# Editing a nanobody against ribosome-recycling factor

The target is ribosome-recycling factor from a Candidatus Saccharibacteria bacterium, a protein that helps disassemble ribosomes after translation. The site is a helical surface mixing charged and nonpolar side chains. All structures and outcomes here are computed, and none has been tested at the bench.

Target sequence: MNTQLLKQAEEKMKAALDHLKGELTGVRSGRANAGLVDSIKVNVYGQETPLKAIATISTPDAKTIQIQPWDASNLASIEKAISSKETLGLNPNNDGHVIRINVPPMSEETRTQMVKLIHEKAETATISLRNARHEAINDAKVAEKDKLLSQDDLSRLEKDANALIDTYQKQMHELTSAKEIELMQT

Starting nanobody: QVQLQESGGGLVQPGGSLRLSCSASGSNFRISIMGWYRQALGKQRELVANISDTGRTAYIDSVKGRFTISRDNAKNMVYLQMNSLKPEDTAVYFCNALGRRTDGGYDFKIYWGQGTQVTVSS

Backbone model:
């Protein structure tokens, strides 16, 4: 009973950690990659549409993002959507056929904005850890009321759940620290 | 406000060693990354080494194996042990820190020291 509840909680906490890892790969590192523009939505025919749904995104070299829309009529809307995203600090160049973005050297202001984004994503992941712990403890309280666990079993599970979340919080801190080191290098 | 103060620079012969120190002082800040940059005459400032509050380090290739960065979180100190120094290591070395306000929010700022001269010549 206790082992199963803790196993389920750890699976959820691992999923939260894995999600944070994925979120952090999308944070700008000073090199051109498609992840720099993945969050951009473009107004197409009055609807907010993901950029990757209306264009091919490539990186012909380490400093350049190239965006090839299916329909050239979307070029201006794509350009506007990119330049409107102030926190990315990207300046698109529209030549009438493709949009090219030269990824500039990261300014101190842009760098601190990216650090802020890292911490926002980490806070969201921390909430997921707390929810997983809360669910495990609530399930254990129900089982104790149903006489499937003793009061001693419930107390032990609470201690083990607290140790478990501490482990994953430390791993999340290490992920954010690693990304901060990467940002300070570029 | 965070203030960074470097020490330990000087003149040394090729193959010699120096140890740079930097202290961070101030109120209402937590320092996440500390590090060292250098700027040679007529060159752009370049990273030398960084270290996080978890002890994760990064170095540029030209100093790997010769330089060691370390940190004392309790004292807000960062150190750079420089061994096997070469003339091309001659530069002004700047302490650097990424800090966050402790009064809430996600306001981050990068702080720089005034620099300490390291000269490697025969």
């Amino acid at each position: 009973m206790n082992t199963q509840l803790l196993k389920q909680a750890e699976e959820k906490m691992k999923a939260a950690l894995d999600h944070l890892k994925g979120e952090l790969t999308g944070v700008r590192s000073g090199r051109a990659n498609a992840g720099l523009v993945d969050s951009i939505k473009v107004n197409v025919y009055g609807q907010e549409t993901p950029l990757k749904a209306i264009a091919t995104i490539s990186t012909p070299d380490a400093k350049t993002i190239q965006i090839q829309p299916w329909d050239a009529s979307n070029l201006a809307s794509i350009e506007k959507a990119i330049s409107s995203k102030e926190t990315l600090g990207l300046n698109p160049n529209n030549d009438g056929h493709v949009i090219r973005i030269n990824v500039p050297p990261m300014s101190e202001e842009t760098r601190t904005q990216m650090v802020k984004l890292i911490h926002e994503k980490a806070e969201t992941a921390t909430i997921s850890l707390r929810n997983a712990r809360h669910e495990a403890i609530n399930d254990a309280k129900v089982a104790e009321k149903d006489k499937l666990l003793s009061q001693d079993d419930l107390s032990r599970l609470e201690k083990d759940a607290n140790a478990l979340i501490d482990t994953y919080q430390k791993q999340m801190h290490e992920l954010t620290s690693a990304k901060e080191i990467e940002l300070m290098q570029t | 406000q965070v203030q960074l103060q470097e020490s330990g620079g000087g003149l040394v012969q090729p193959g010699g060693s120096l140890r740079l120190s930097c202290s961070a002082s101030g109120s209402n800040f937590r320092i996440s990354i500390m590090g060292w940059y250098r700027q040679a005459l007529g060159k752009q400032r370049e990273l030398v080494a960084n270290i996080s509050d978890t002890g994760r380090t990064a170095y540029i290739d030209s100093v790997k194996g010769r330089f060691t960065i370390s940190r004392d979180n309790a004292k807000n100190m960062v150190y750079l042990q420089m061994n096997s120094l070469k003339p091309e290591d001659t530069a002004v070395y700047f302490c650097n820190a990424l800090g966050r306000r402790t009064d809430g929010g996600y306001d981050f700022k990068i702080y720089w020291g005034q620099g300490t001269q390291v000269t490697v010549s025969s």

Numbering is sequential along each chain, with no antibody scheme applied. The nanobody's CDR1 and CDR2 face the target stretch from His173 to Gln185, while CDR3 lies mainly along target Glu108 to Glu123. Each step edits the incumbent, the best design so far, and is compared with it.

## Step 1: Ile51Thr/Asn96Thr

Ile51Thr/Asn96Thr leaves predicted binding essentially unchanged. CDR2 position 51 grazes target Ile181 with either side chain, and CDR3 position 96 gives up a marginal contact with target Met184. Binder Ser32 gains a hydrogen bond to target Glu180, without evident benefit. The starting design remains the incumbent.

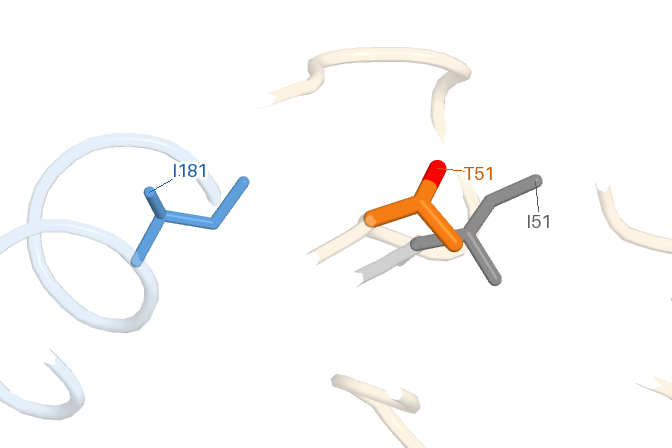
Ile51Thr beside target Ile181, with the old side chain in gray, the new one in orange and the target in blue. Dashes in these pictures mark polar contacts in a single prediction; the text goes by what most predictions agree on, which may be fewer bonds.

## Step 2: Ile33His/Ser52Met

With Ile33His/Ser52Met, predicted binding is far weaker, and the nanobody cannot be placed reliably. In the incumbent, CDR1 Ile33 packs against target Glu180, Ile181 and Met184, and CDR2 Ser52 also meets Ile181. A polar ring and a longer side chain may both fit poorly on this largely nonpolar patch. The edits are dropped.

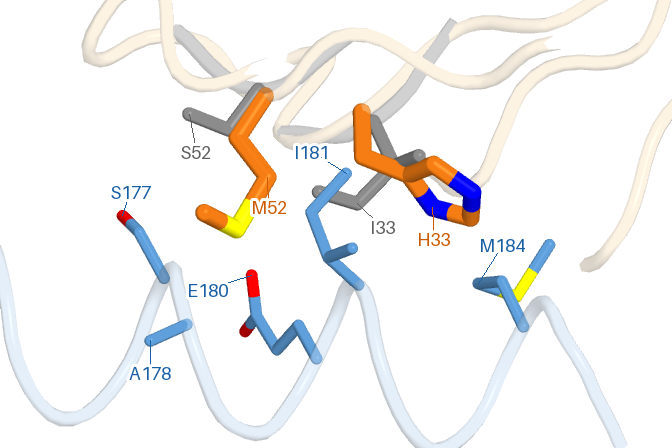
Ile33His/Ser52Met laid onto the incumbent's pose, near target Glu180, Ile181 and Met184.

## Step 3: Asn50Thr/Ser52Arg/Arg56Tyr

Asn50Thr/Ser52Arg/Arg56Tyr is expected to hurt badly and is set aside. All of these CDR2 positions border target Ile181: Asn50 brushes it, Ser52 packs on it, and Arg56 covers it along with target Ala178. The variant has no dependable pose. Crowding by arginine at 52 is plausible, though the edits cannot be separated.

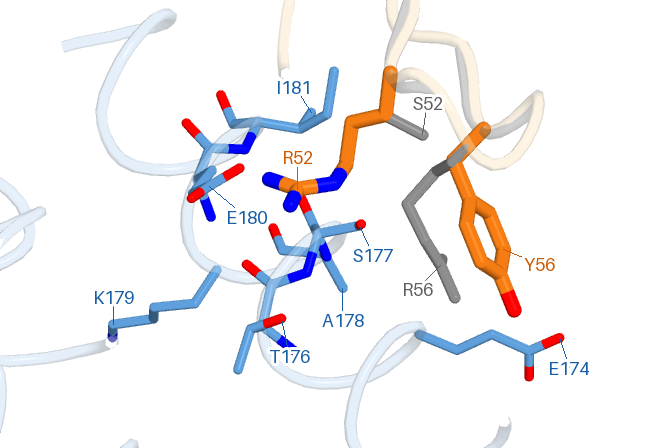
Arg56Tyr and Ser52Arg superimposed on the incumbent's pose, near target Ser177, Ala178 and Ile181.

## Step 4: Arg56Ser/Arg100Phe/Lys109Ile

Arg56Ser/Arg100Phe/Lys109Ile is expected to reduce affinity sharply. Serine at 56 loses target Ala178 and only skims Ile181, suggesting that arginine's long stem provides useful packing. In CDR3, position 100 loses its light touch on target His119, while 109 stays marginal at target Thr112. The pose shifts, and binder Phe108 stops packing on Thr112. The incumbent stands.

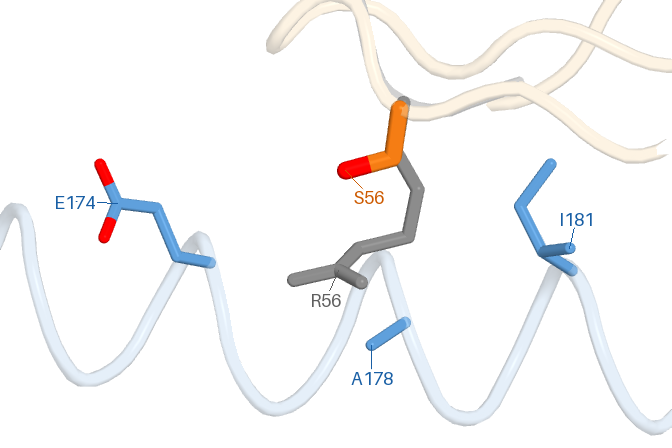
Arg56Ser beside target Glu174, Ala178 and Ile181.

## Step 5: Ser32Arg/Ser52Ala/Thr54Ile

Predicted binding is stronger with Ser32Arg/Ser52Ala/Thr54Ile, which becomes the incumbent. CDR1 Ser32 only grazed target Glu180, whereas arginine forms a salt bridge with it and hydrogen bonds to target His173 and Thr176. Ala52 keeps the packing on target Ile181. Ile54, larger and less polar than threonine, extends from target His173 onto Glu174 and Ser177.

These gains appear to outweigh the loss of binder Asp53's hydrogen bond to Ser177, Ala58's packing on target Gln185 and Phe108's on target Thr112. No single edit can take the credit.

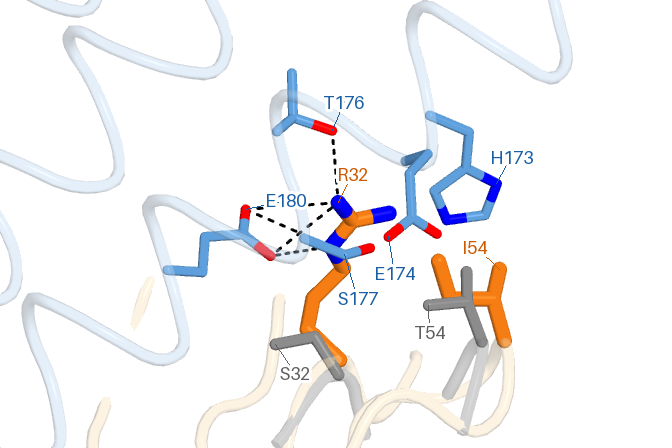
Thr54Ile and Ser32Arg against target His173, Glu174, Thr176, Ser177 and Glu180.

## Step 6: Asp53Val/Ile54Leu/Phe108Met

Asp53Val/Ile54Leu/Phe108Met is expected to hurt. In CDR2, valine cannot make Asp53's hydrogen bond to target His173, and Leu54 retains only that histidine. Binder Arg32 also loses its hydrogen bonds. Met108 keeps phenylalanine's contacts and adds target Thr112, and binder Tyr106 gains packing, so the cost probably arises around His173. The edits are not kept.

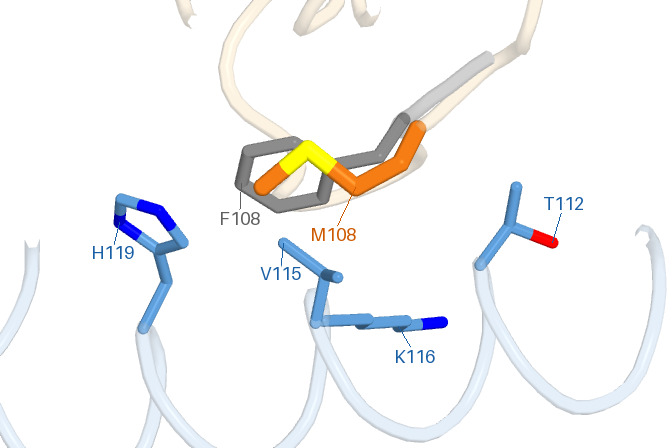
Phe108Met among target Thr112, Val115, Lys116 and His119.

## Step 7: Asn50Gly/Arg100Tyr/Phe108His

Asn50Gly/Arg100Tyr/Phe108His makes predicted binding much weaker and is discarded. Glycine removes light contacts with target Ile181, Met184 and Gln185. Tyr100 packs on target His119 but lacks the hydrogen bond that Arg100 makes in this incumbent. His108 supplies one instead, while still covering target Val115 and Lys116. These modest changes do not readily explain so large a drop.

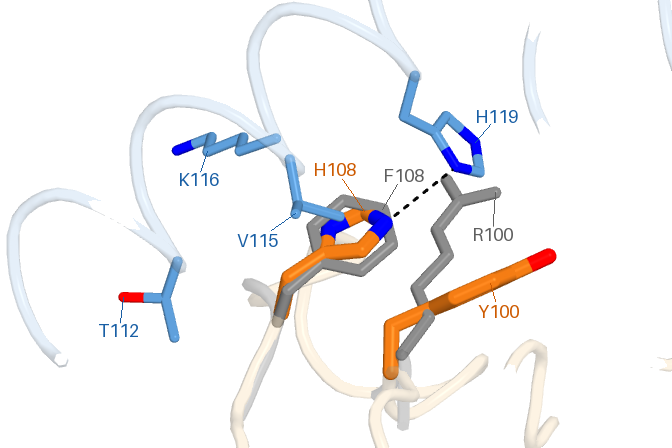
Phe108His and Arg100Tyr near target Val115, Lys116 and His119.

## Step 8: Ala52Asp/Leu98Arg/Phe108Tyr

A large loss of affinity is expected from Ala52Asp/Leu98Arg/Phe108Tyr, and no reliable pose emerges. Ala52 normally rests on target Ile181, while CDR3 Leu98 packs against target Val115, Glu180 and Met184. Burying charges at either spot is probably costly. Any effect of the added hydroxyl at 108 is hidden, and the incumbent is retained.

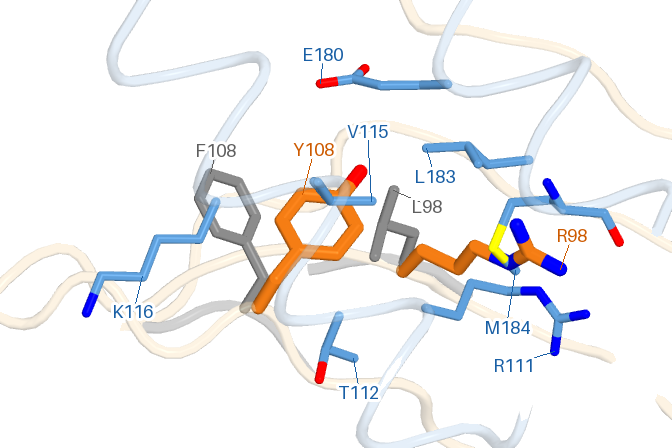
Phe108Tyr and Leu98Arg overlaid on the incumbent's pose, near target Val115, Lys116, Glu180 and Met184.

## Step 9: Arg32Phe/Ala52Asn

Under Arg32Phe/Ala52Asn, predicted binding is again far weaker, with the nanobody's placement uncertain. Phenylalanine cannot reproduce arginine's polar bonds to target His173, Thr176 and Glu180. Asparagine joins the larger side chains that seem poorly accommodated at 52, beside target Ile181. Neither edit is carried forward.

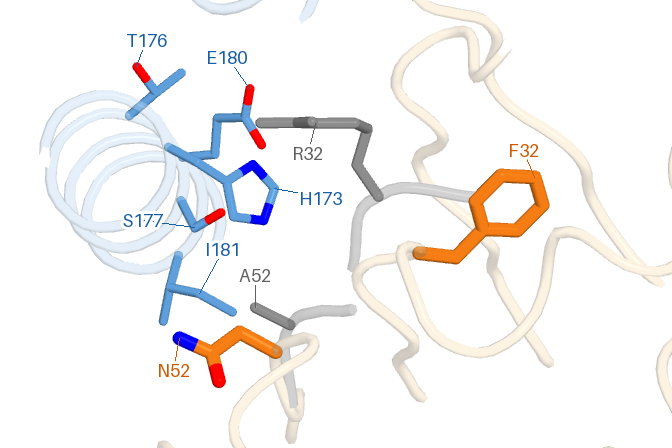
Arg32Phe/Ala52Asn near target His173, Thr176, Glu180 and Ile181.

## Step 10: Ile33Leu/Tyr59Leu/Ile110Arg

Ile33Leu/Tyr59Leu/Ile110Arg is expected to hurt substantially and is dropped. Leu33 loses target Glu180, and position 59 makes no steady contact either way. CDR3 Arg110 forms a salt bridge with target Glu108, but gives up isoleucine's packing on target Arg111 and Thr112 and brings its positive charge close to Arg111. Framework Trp112 loses its hydrogen bond to Glu108. The new ion pairs, including binder Asp107 with target Lys116, apparently cannot compensate.

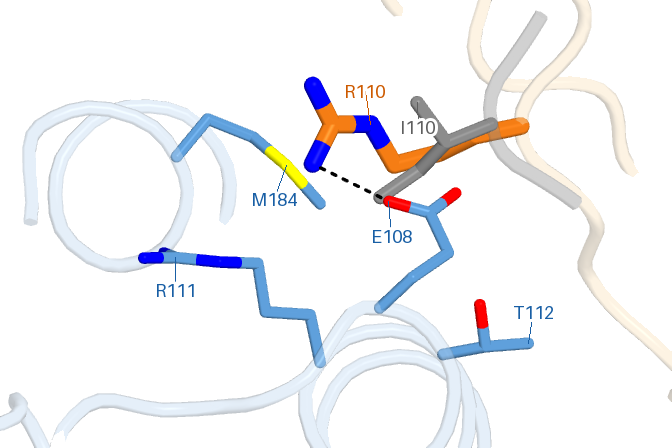
Ile110Arg among target Glu108, Arg111, Thr112 and Met184.

## Step 11: Tyr59Met/Arg100Lys/Phe108His

Predicted binding is much weaker for Tyr59Met/Arg100Lys/Phe108His. Lys100 keeps the charge but loses the hydrogen bond and most of the packing on target His119. His108 hydrogen bonds to that residue but leaves target Lys116, and binder Ile110 leaves target Thr112. Met59 grazes target Gln185, where binder Ala58 regains packing. A looser CDR3 may be responsible, and the incumbent stays.

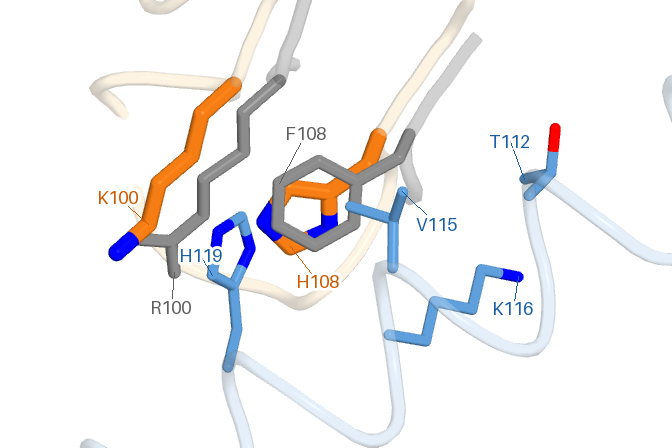
Phe108His and Arg100Lys beside target Val115, Lys116 and His119.

## Step 12: Arg32Tyr/Arg100Asp

Arg32Tyr/Arg100Asp is expected to reduce affinity greatly, and the complex has no trustworthy arrangement. The original arginines bond to target His173, Thr176 and Glu180 from position 32, and to target His119 from position 100. A bulky ring and a short acid may be poor substitutes on this glutamate-rich surface. Both arginines are kept.

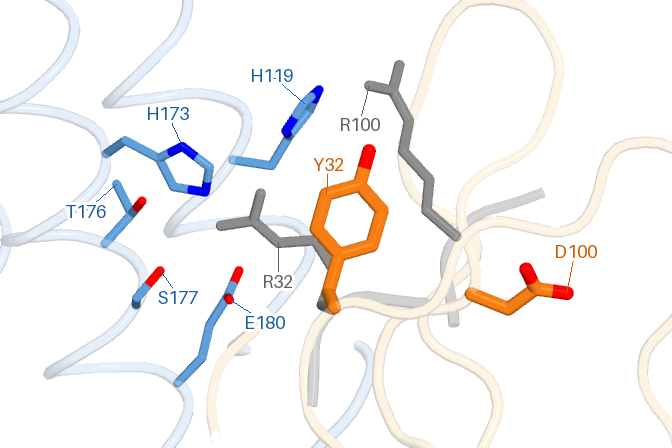
Arg32Tyr/Arg100Asp placed on the incumbent's pose, near target His119, His173, Thr176 and Glu180.

## Step 13: Arg56Asn/Tyr106Val/Phe108Lys

Arg56Asn/Tyr106Val/Phe108Lys is expected to hurt severely, and it too lacks a credible pose. It removes the CDR3 rings that cover target Val115, Lys116 and His119, and shortens the side chain over target Ala178 and Ile181. Lysine at 108 might also be repelled by Lys116. The incumbent is unchanged.

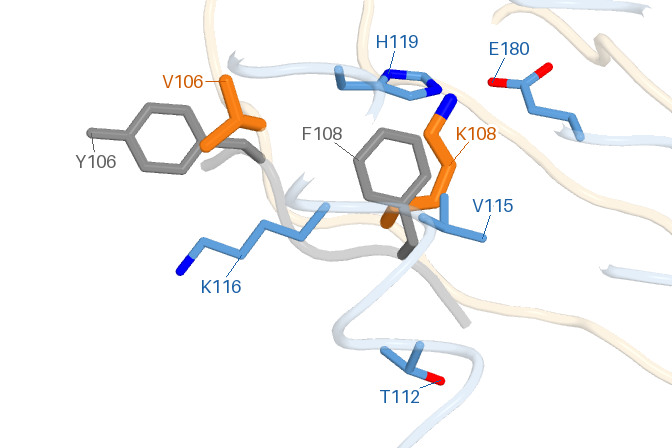
Phe108Lys and Tyr106Val near target Val115, Lys116 and His119.

## Step 14: Ile33Val/Arg101Tyr

Ile33Val/Arg101Tyr is expected to enhance affinity and becomes the incumbent. Valine keeps isoleucine's branching near the backbone and its packing on target Glu180, Ile181 and Met184. Neighboring Arg32 gains packing on target His119 and Glu180 and a hydrogen bond to target Ser177, while binder Phe108 loses target Lys116.

The smaller valine may let Arg32 settle closer. CDR3 position 101 has no steady contact before or after, but an indirect contribution remains possible.

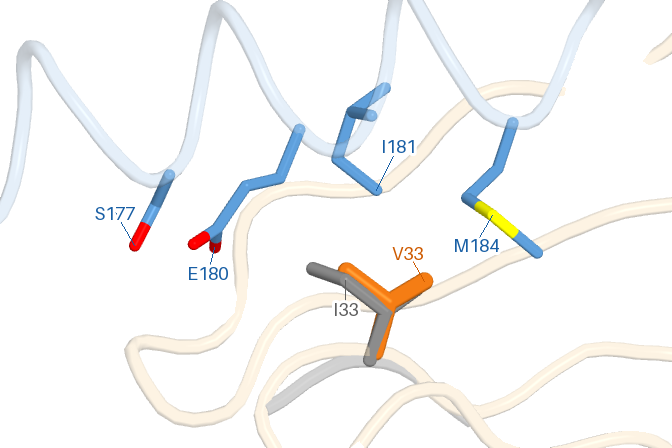
Ile33Val against target Ser177, Glu180, Ile181 and Met184.

## Step 15: Asp53Tyr/Ala58Ser/Leu98Ile

With Asp53Tyr/Ala58Ser/Leu98Ile, predicted binding is weaker, so the incumbent holds. Ser58 trades packing on target Gln185 for a hydrogen bond, Ile98 exchanges target Glu180 for Thr112, and binder Phe108 gains packing. Tyr53 loses target His173, and binder Arg32 sheds its hydrogen bonds, as in step 6. This recurrence suggests that Asp53 helps position the arginine.

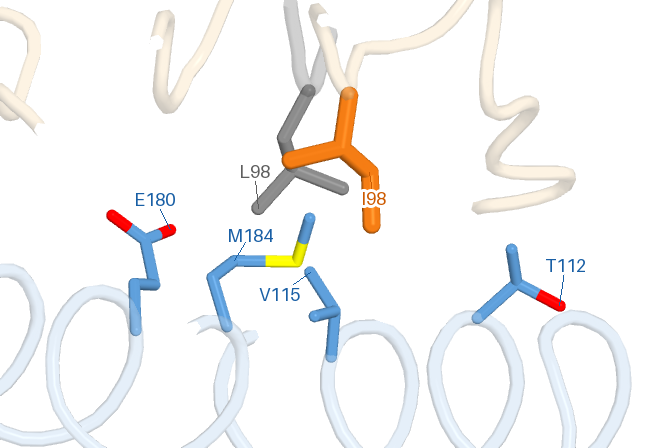
Leu98Ile among target Thr112, Val115, Glu180 and Met184.

## Step 16: Asn50Phe/Ile54Leu/Ala58Glu

Asn50Phe/Ile54Leu/Ala58Glu is expected to reduce affinity steeply and is not adopted. Phe50 spreads over target Ile181, Met184 and Gln185, but binder Val33 loses Met184, possibly displaced by the ring. Glu58 moves from Gln185 onto nonpolar Ile181, and Leu54 again misses target Glu174 and Ser177. Binder Phe108 gains packing, while Asp107 loses a salt bridge to target Lys116.

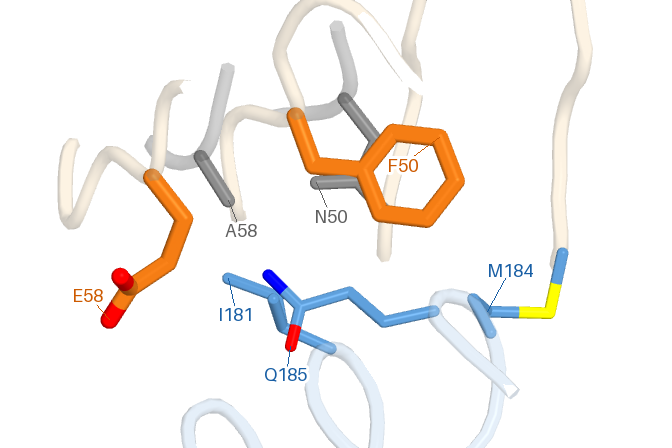
Asn50Phe and Ala58Glu beside target Ile181, Met184 and Gln185.

## Step 17: Arg32Ser/Ala52Ser

Arg32Ser/Ala52Ser makes no appreciable difference to predicted binding, and the incumbent stays. Ser32 replaces arginine's whole network with a hydrogen bond to target Glu180, Ser52 still packs on target Ile181, and binder Leu98 loses Glu180. The arginine's contacts therefore seem less valuable than they look. Undoing this part of step 5 points to Ile54 as the likelier source of that gain, although the background now includes step 14.

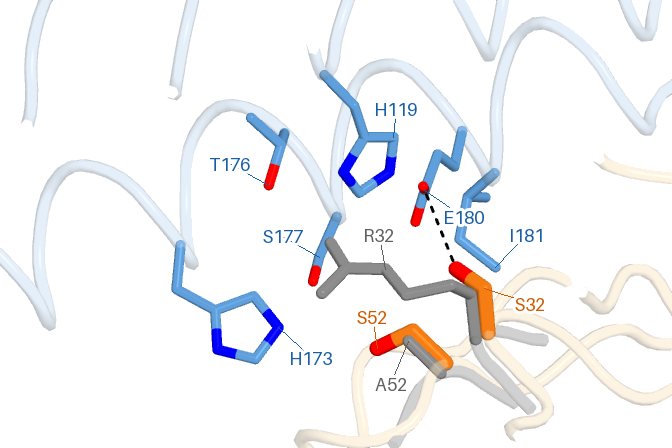
Arg32Ser/Ala52Ser near target His173, Thr176, Ser177, Glu180 and Ile181.

## The resulting design

The best design is the incumbent from step 14, carrying Ser32Arg/Ile33Val/Ser52Ala/Thr54Ile/Arg101Tyr. Its predicted binding is far stronger than the starting nanobody's, and its interface is modelled with confidence.

Final nanobody: QVQLQESGGGLVQPGGSLRLSCSASGSNFRIRVMGWYRQALGKQRELVANIADIGRTAYIDSVKGRFTISRDNAKNMVYLQMNSLKPEDTAVYFCNALGRYTDGGYDFKIYWGQGTQVTVSS

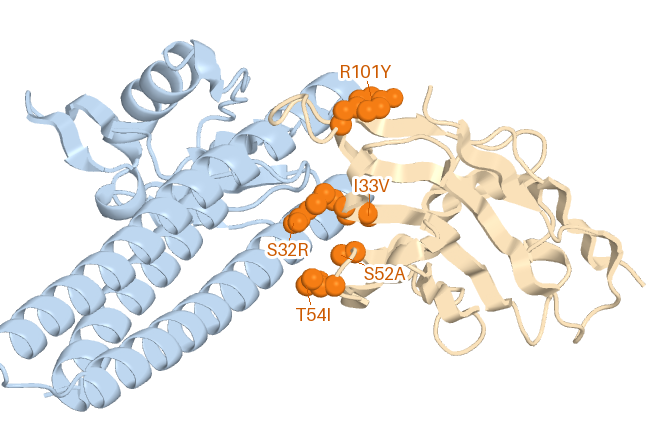
The final complex, with the target in pale blue, the nanobody in pale orange and side chains that differ from the start as orange spheres.

## What this target wants

Around target Ile181 and Met184, the predictions favor compact packing: valine or isoleucine at binder 33, alanine or serine at 52, and leucine at 98. Binder Arg56 covers target Ala178 and Ile181, while framework Tyr37 hydrogen bonds to the backbone of Met184 and Leu47 packs on target Gln185. Near target His173, they favor Asp53 for hydrogen bonding and Ile54 for broad packing. Binder position 32 can meet target Glu180 with either arginine or serine.

Along the target stretch from Glu108 to Glu123, the favored designs keep the binder's aromatic Tyr106 and Phe108 and nonpolar Ile110, with Arg100 nearby. Binder Asp107 pairs with target Lys116, and Trp112 hydrogen bonds to target Glu108.

The predictions disfavor larger side chains at binder 52, aromatic rings at 32, leucine at 54, and positive charge at 98, 108 or 110. Because every edit came with others, these are patterns across variants, and individual effects remain uncertain.